Student: A phenylalanine on a strand, surrounded by charged side chains, marks this site on the bacterial SsrA-binding protein. I have the target and a helical minibinder to start from.

Target: MAHGQPAPKATVTFATNHKARRDYDILETAEAGVELKGTEVKSIRQHRVTVDDSFARIDEGELFLYNMHVSPYAQGGRANVDPIRPRKLLLHRREIERLQGLLSQKRVTLVPLRLYQAHGLVKVELAVGRGRRQFEKRDRIRERESQRELDRTLRLRQKRG

Starting binder: DEEFFRRFLQELEEQIDFFQFRLAAMVEEGASREEIAEKIRQFAEMIGRVFERWYRKWERRQRRRRQ

Predicted complex (target, then binder):
Amino acid sequence: MAHGQPAPKATVTFATNHKARRDYDILETAEAGVELKGTEVKSIRQHRVTVDDSFARIDEGELFLYNMHVSPYAQGGRANVDPIRPRKLLLHRREIERLQGLLSQKRVTLVPLRLYQAHGLVKVELAVGRGRRQFEKRDRIRERESQRELDRTLRLRQKRG
Amino acid sequence: DEEFFRRFLQELEEQIDFFQFRLAAMVEEGASREEIAEKIRQFAEMIGRVFERWYRKWERRQRRRRQ
């Protein structure tokens, strides 16, 4: 075993979303905990997890990660663990409320960038991303240009010259 | 029951919306027909699991109502 810096060992990465930074403009990130069953933790530690097709949403005031695939662990039995069950993400309530506001006001998506270990716990780096939907953006770009033109005119007529 | 069905439809809509976005991105990046077919196959399997999960939730609600 190579004796590397302690920091790389303290930040073990279990999965990376290889498509997130190509598909989204990342506006901000946050660290969240993940509520997991013991058998899922064992599978994740074996790197038997993917997040490439995952996204998060808020449902009834709680934050959930969808489509994260965790392969079954042999002792857990396949019938007792849905590999893609939604998993609750653990964030402070104030942060969940802030994210809810962003989701309501902007065309953004919550996507995981990576799943990793911090302080002995499984964490997800959750990103607020703006997707690249070309045909929807054409209509919205035209609408925003009109609004920006109006806003500039109103600002120029205020006391600031 | 309307709240139960609404939540199911919301999850389903978001799953479809996310998949449509991913498929469009793959096409723009020049993904092969084989890669696109495999993604569609994976999506079909995932949707089946979503339906199964909500069906099991519905069955539990019906058993509780009979008790």

Tutor: That is the target's Phe55. Every structure and outcome here is computed, and none is confirmed by experiment. Each variant is compared with the template, meaning the best design so far.

Student: Is the variant with valine in place of the binder's Phe18 predicted to bind worse?

Tutor: Yes, far worse. Phe18, in the first helix, rests against the target's Asp53 and Phe55. Valine reaches both, but probably covers them less well than a broad ring does. Nearby, the binder's Phe21 loses the target's Gly131, and the binder's Arg22 loses its salt bridge to Asp23.

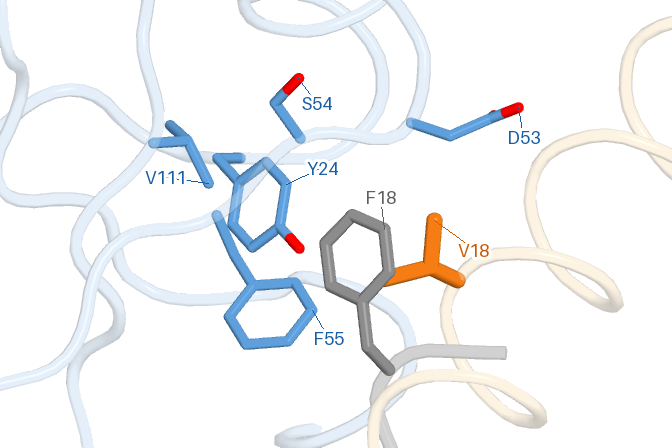
Valine in place of Phe18 near the target's Asp53 and Phe55, with the old side chain gray, the new one orange and target residues blue. Each close-up shows one of several predicted models, with close polar atoms joined by dashes; the text counts only contacts that most of the models share.

Student: How would you tag the prediction for histidine in place of the binder's Gln42: better, worse or tie?

Tutor: Tie. This second-helix glutamine has no lasting contact with the target, and histidine only grazes the target's Asp53, so little is gained or lost. The template stays.

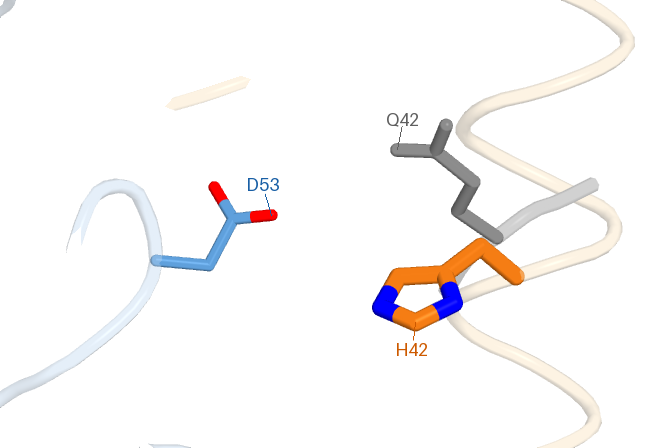
Histidine in place of Gln42, beside the target's Asp53.

Student: Is the modelled complex favoured or disfavoured by glutamate in place of the binder's Arg7, together with methionine in place of Phe18?

Tutor: Strongly disfavoured, with no reliable placement of the binder. Arg7, in the first helix, forms salt bridges with the target's Asp59 and Glu60, which glutamate would probably repel. Methionine also removes the ring against the target's Phe55, so either swap could be responsible.

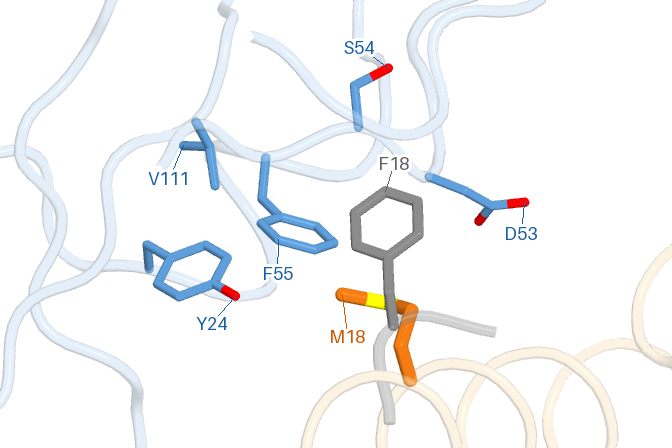
Methionine in place of Phe18, near the target's Asp53, Ser54 and Phe55.

Student: What would you expect glutamine in place of the binder's Phe18 to do to binding?

Tutor: Probably weaken it greatly. The prediction no longer settles on a bound arrangement. A flexible, polar amide seems a poor substitute for a phenyl ring against the target's Asp53 and Phe55.

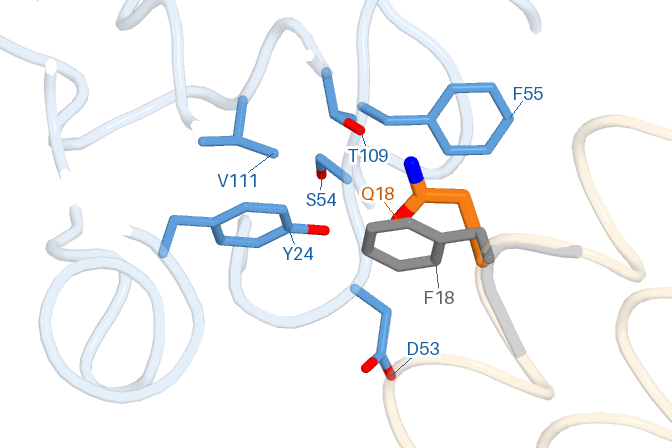
Glutamine in place of Phe18, overlaid on the earlier pose near the target's Asp53 and Phe55.

Student: Which way does predicted binding move with lysine in place of the binder's Arg22?

Tutor: Sharply upward. This first-helix arginine bridges to the target's Asp23 and Asp53, but also presses against the positively charged Lys19. Lysine keeps the Asp23 bridge, gives up Asp53, clears Lys19 and hydrogen-bonds to the backbone of the target's Asp52. Less repulsion and the new bond plausibly explain the gain. This variant becomes the template.

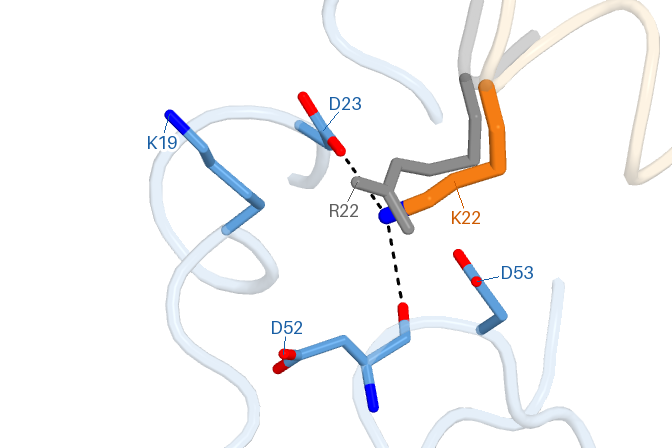
Lysine in place of Arg22, among the target's Lys19, Asp23, Asp52 and Asp53.

Student: Is the variant with arginine in place of the binder's Phe21 expected to bind worse?

Tutor: Yes, much worse, and its position on the target becomes uncertain. Phe21, on the first helix, nestles against the target's Asp23, Tyr24 and Gly131. That patch appears to suit a flat, nonpolar ring, and the target's nearby Arg132 and Arg133 may resist another positive charge.

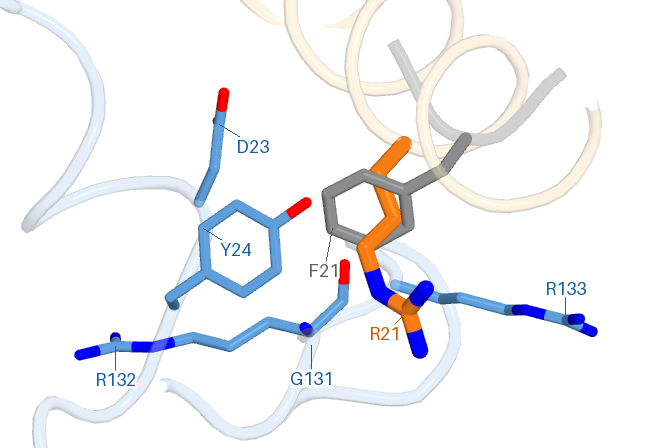
Arginine in place of Phe21, near the target's Asp23, Tyr24, Gly131 and Arg133.

Student: Better, worse or tie for tyrosine in place of the binder's Glu14, plus histidine in place of Arg49?

Tutor: Worse, by prediction. Glu14, in the first helix, lies against the target's Phe55 and Arg57 and pairs with the arginine's charge. Tyrosine adds contact with Tyr66 but loses that salt bridge. On the second helix, histidine keeps Arg49's contact with the target's Ile84 but not its bridge to Asp82. The binder shifts: its Arg53 picks up Asp82, while its Arg7 loses the bridge to Asp59. The blame cannot be divided from this variant alone.

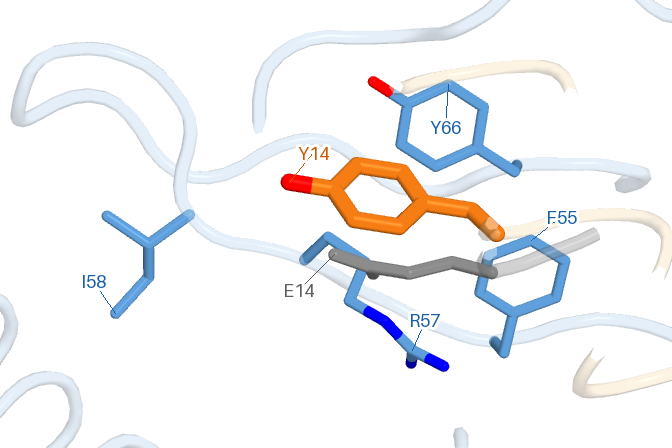
Tyrosine in place of Glu14, near the target's Phe55, Arg57 and Tyr66.

Student: Do glutamate in place of the binder's Ala25 and tyrosine in place of Arg49 favour or disfavour the predicted complex?

Tutor: They heavily disfavour it, leaving no dependable pose. Ala25, in the first helix, just brushes the target's Arg22 and Asp23, where glutamate may be crowded or repelled by the aspartate. Tyrosine cannot reproduce Arg49's salt bridge to the target's Asp82. Either or both could matter.

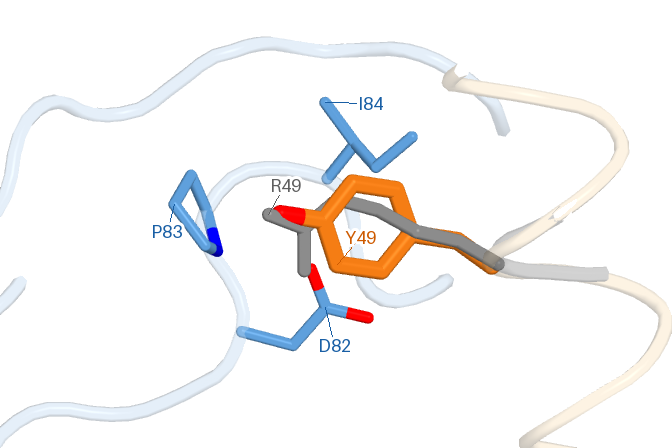
Tyrosine in place of Arg49, overlaid on the earlier pose by the target's Asp82, Pro83 and Ile84.

Student: What should tyrosine in place of the binder's Glu14 do to binding on its own?

Tutor: Probably weaken it. Again the ring lies against the target's Phe55, Arg57 and Tyr66, the Arg57 salt bridge goes, and the binder shifts. Its Arg6 and Arg53 gain bridges to the target's Glu60 and Asp82, but its Lys22 loses the backbone bond to Asp52. The extra packing apparently cannot make up for the lost charge and altered fit.

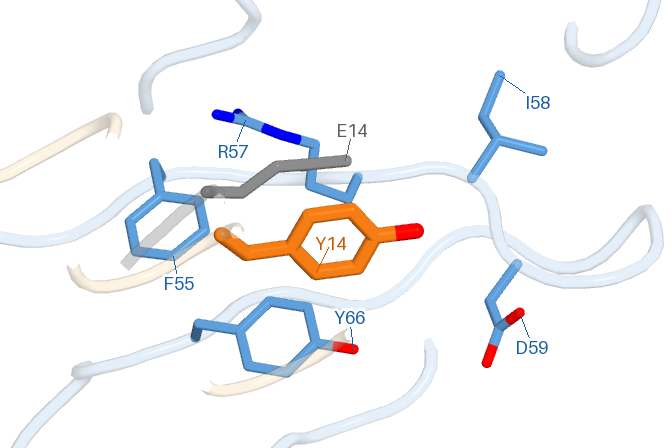
Tyrosine in place of Glu14, with the target's Phe55, Arg57, Asp59 and Tyr66.

Student: Where does computed binding go with histidine in place of the binder's Phe18 and asparagine in place of Phe21?

Tutor: Steeply downward, with no convincing bound structure. Phe18 covers the target's Asp53, Ser54 and Phe55, and Phe21 covers Asp23, Tyr24 and Gly131. Both replacements are smaller and more polar, which probably strips away much of the hydrophobic contact, though their separate effects are unknown.

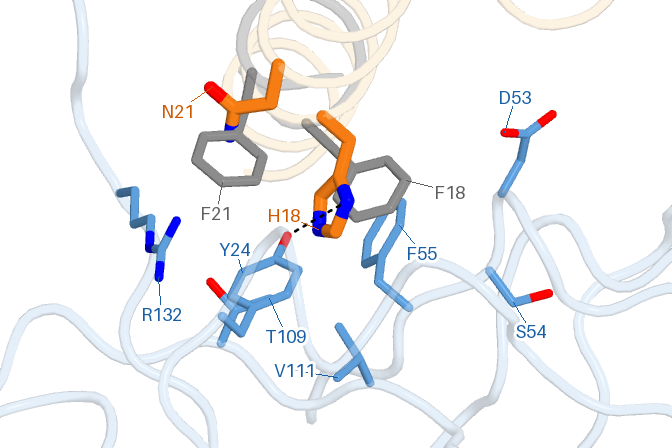
Histidine in place of Phe18 and asparagine in place of Phe21, near the target's Tyr24, Asp53 and Phe55.

Student: With asparagine in place of the binder's Glu11 and phenylalanine in place of Arg49, is binding predicted to be worse?

Tutor: Yes, far worse, and the binder finds no clear seat. Glu11, in the first helix, leans on the target's Tyr66, which the shorter asparagine may not reach. Phenylalanine might suit the target's Ile84, but has no charge for Asp82. Neither swap can be singled out.

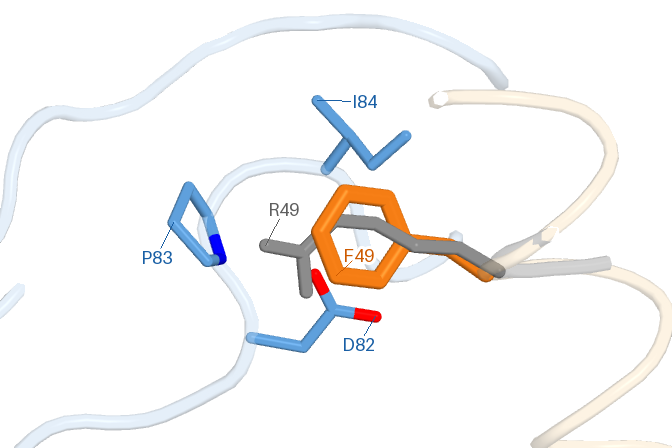
Phenylalanine in place of Arg49, overlaid on the earlier pose by the target's Asp82 and Ile84.

Student: Which tag does the prediction give arginine in place of the binder's Lys39: better, worse or tie?

Tutor: Worse. Both side chains reach from the second helix to form a salt bridge with the target's Asp53, so the contacts don't explain the drop. Keeping the charge is evidently not enough.

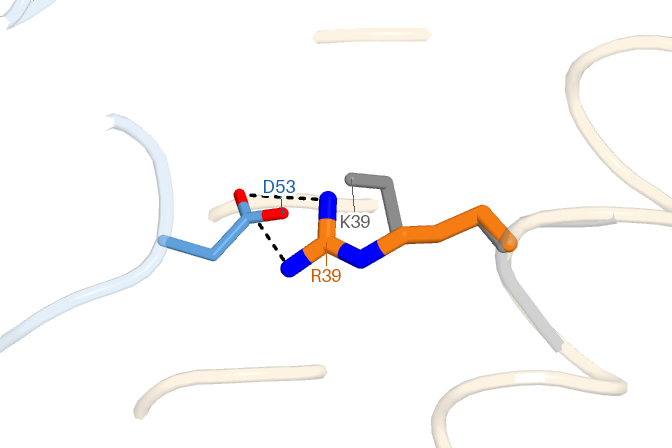
Arginine in place of Lys39 beside the target's Asp53, with the old binder overlaid on the new pose.

Student: Is the modelled complex favoured or disfavoured by tryptophan in place of the binder's Glu28?

Tutor: Disfavoured. Glu28, late in the first helix, only skims the target's Arg133, and tryptophan lies against Lys137 instead. A bulky, nonpolar ring may be poorly suited to this charged edge of the site.

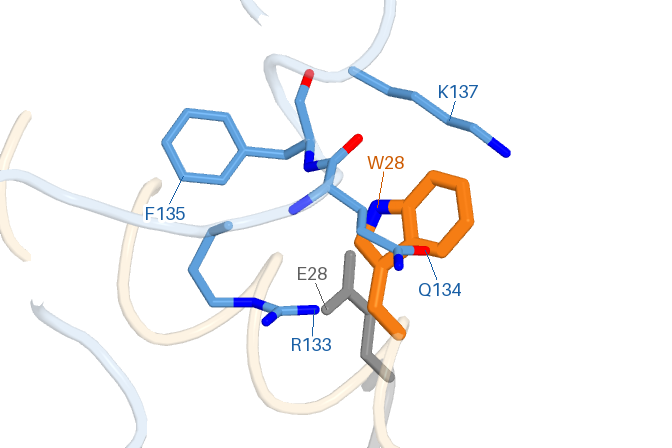
Tryptophan in place of Glu28, near the target's Arg133, Phe135 and Lys137.

Student: What would you expect of glutamine in place of the binder's Glu11?

Tutor: Probably much weaker binding, with no trustworthy pose. Glutamine is nearly the same size and lacks the charge, which suggests that the acid matters. Yet Glu11's only steady contact is its packing against the target's Tyr66, which doesn't account for so large a loss.

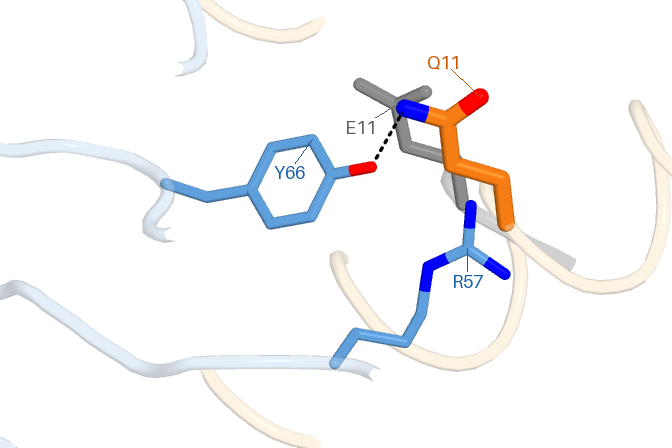
Glutamine in place of Glu11, near the target's Arg57 and Tyr66.

Student: Which direction does predicted binding take with lysine in place of the binder's Glu3 and tyrosine in place of Phe43?

Tutor: Upward. Neither Glu3 nor Lys3, at the start of the first helix, holds a steady contact with the target. Nor does Phe43, in the second helix, but tyrosine rests against the target's Asp53 and hydrogen-bonds to it, presumably through its added hydroxyl. That is the visible gain, although the lysine may contribute too. Both swaps enter the template.

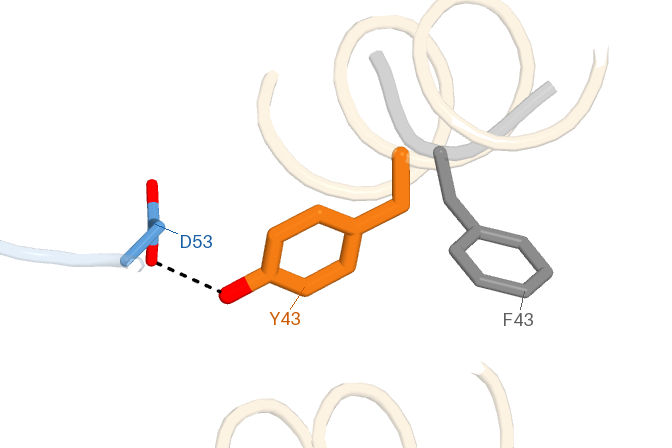
Tyrosine in place of Phe43, beside the target's Asp53.

Student: Is the variant with aspartate in place of the binder's Glu14 predicted to bind worse?

Tutor: No, about equally. The shorter acid keeps the packing and salt bridge with the target's Arg57, and also touches Phe55. Set beside the tyrosine result, this suggests that charge matters more here than exact length. The template keeps glutamate.

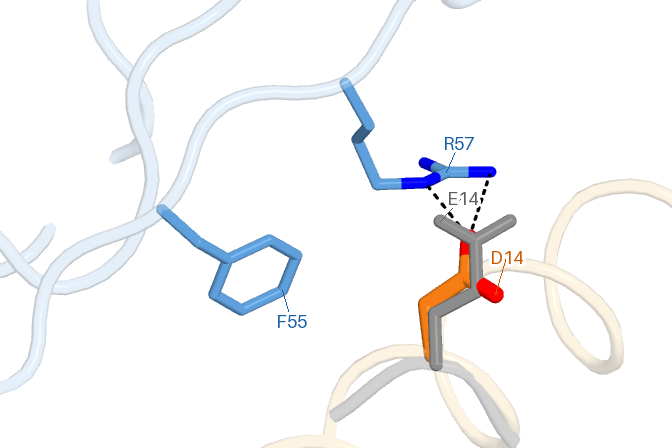
Aspartate in place of Glu14, near the target's Phe55 and Arg57.

Student: Better, worse or tie for tryptophan in place of the binder's Phe18, with aspartate in place of Phe21?

Tutor: Far worse in the prediction, which cannot place the binder with confidence. Tryptophan may be too large for Phe18's spot on the target's Asp53, Ser54 and Phe55. Aspartate removes the ring against the target's Tyr24, Gly131 and Arg133, and would bring negative charge close to Asp23. The pairing leaves tryptophan's own effect open.

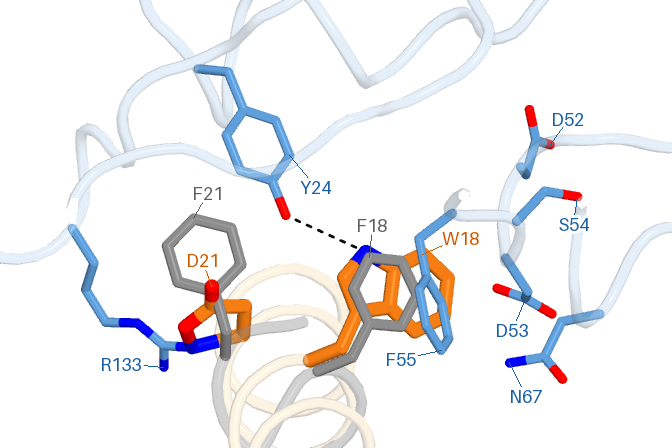
Tryptophan in place of Phe18 and aspartate in place of Phe21, near the target's Tyr24, Asp53, Phe55 and Arg133.

Student: Does aspartate in place of the binder's Glu28 favour or disfavour the computed complex?

Tutor: Neither; it is about unchanged. In this template Glu28 forms a salt bridge with the target's Arg133, whereas aspartate merely brushes Phe135. That bridge seems dispensable, so tryptophan's trouble may lie in its bulk or missing charge. Glu28 stays.

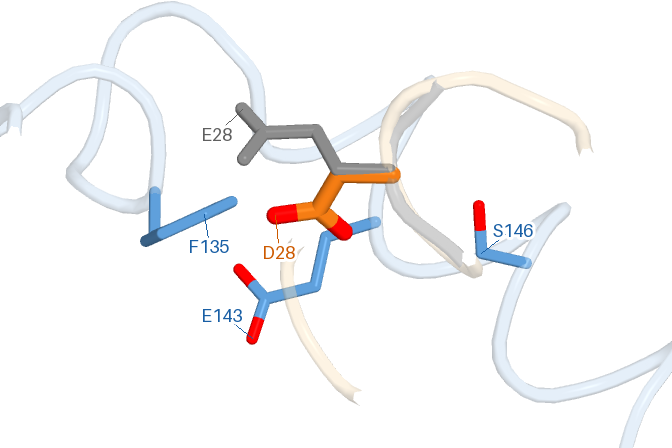
Aspartate in place of Glu28 near the target's Phe135, with the old binder overlaid on the new pose.

Student: What are glycine in place of the binder's Glu29 and isoleucine in place of Lys39 expected to do to binding?

Tutor: Probably weaken it severely. Glu29, in the first helix, bridges to the target's Lys19 despite sitting near Asp23, and Lys39 bridges to the target's Asp53. Glycine makes no steady contact, and isoleucine scarcely reaches Lys19 and Asp53. The binder shifts and finds some new contacts, but its Phe18 leaves Asp53 and its Phe21 leaves Asp23. The lost bridges may help hold those rings in position, though neither swap is isolated.

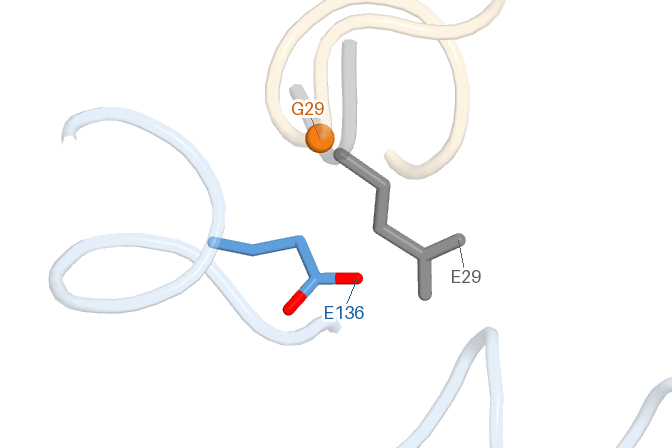
Glycine in place of Glu29, with the target's Glu136 drawn and the old binder overlaid on the new pose.

Student: Which design comes out best overall?

Tutor: The one carrying Lys3, Lys22 and Tyr43. It is predicted to bind far better than the starting design, with a confidently modelled interface.

Final binder: DEKFFRRFLQELEEQIDFFQFKLAAMVEEGASREEIAEKIRQYAEMIGRVFERWYRKWERRQRRRRQ

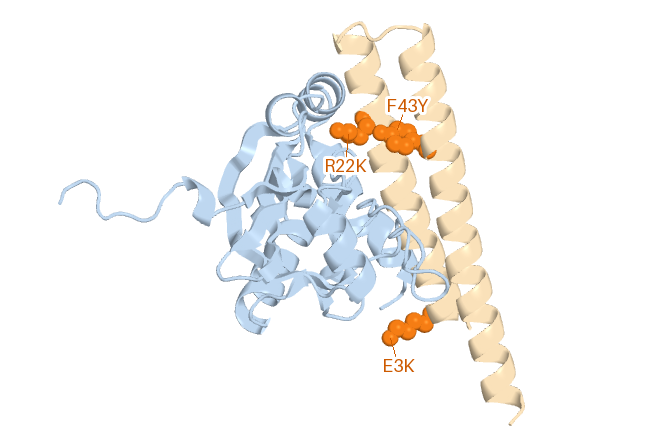
The whole final complex, with the target pale blue, the binder pale orange and the side chains that differ from the start as orange spheres.

Student: So what does this target want from a binder?

Tutor: The predictions favour phenylalanine at binder positions 18 and 21, one against the target's Asp53 to Phe55, the other against Tyr24 and Gly131. Around them, they favour the binder's Glu11 on the target's Tyr66, either acid at position 14 facing Arg57, and lysine over arginine at both 22 and 39, facing Asp23 and Asp53 respectively. Tyrosine at 43 adds a hydrogen bond to Asp53, though its benefit is seen only alongside Lys3.

The binder's Arg7, Glu29 and Arg49 meet opposite charges on the target and look worth keeping, but they are changed only in paired swaps. Position 42 accepts histidine, and 28 accepts either acid. The predictions argue against smaller or polar side chains at 18, arginine at 21, neutralising Glu11, and large rings in place of the acids at 14 and 28.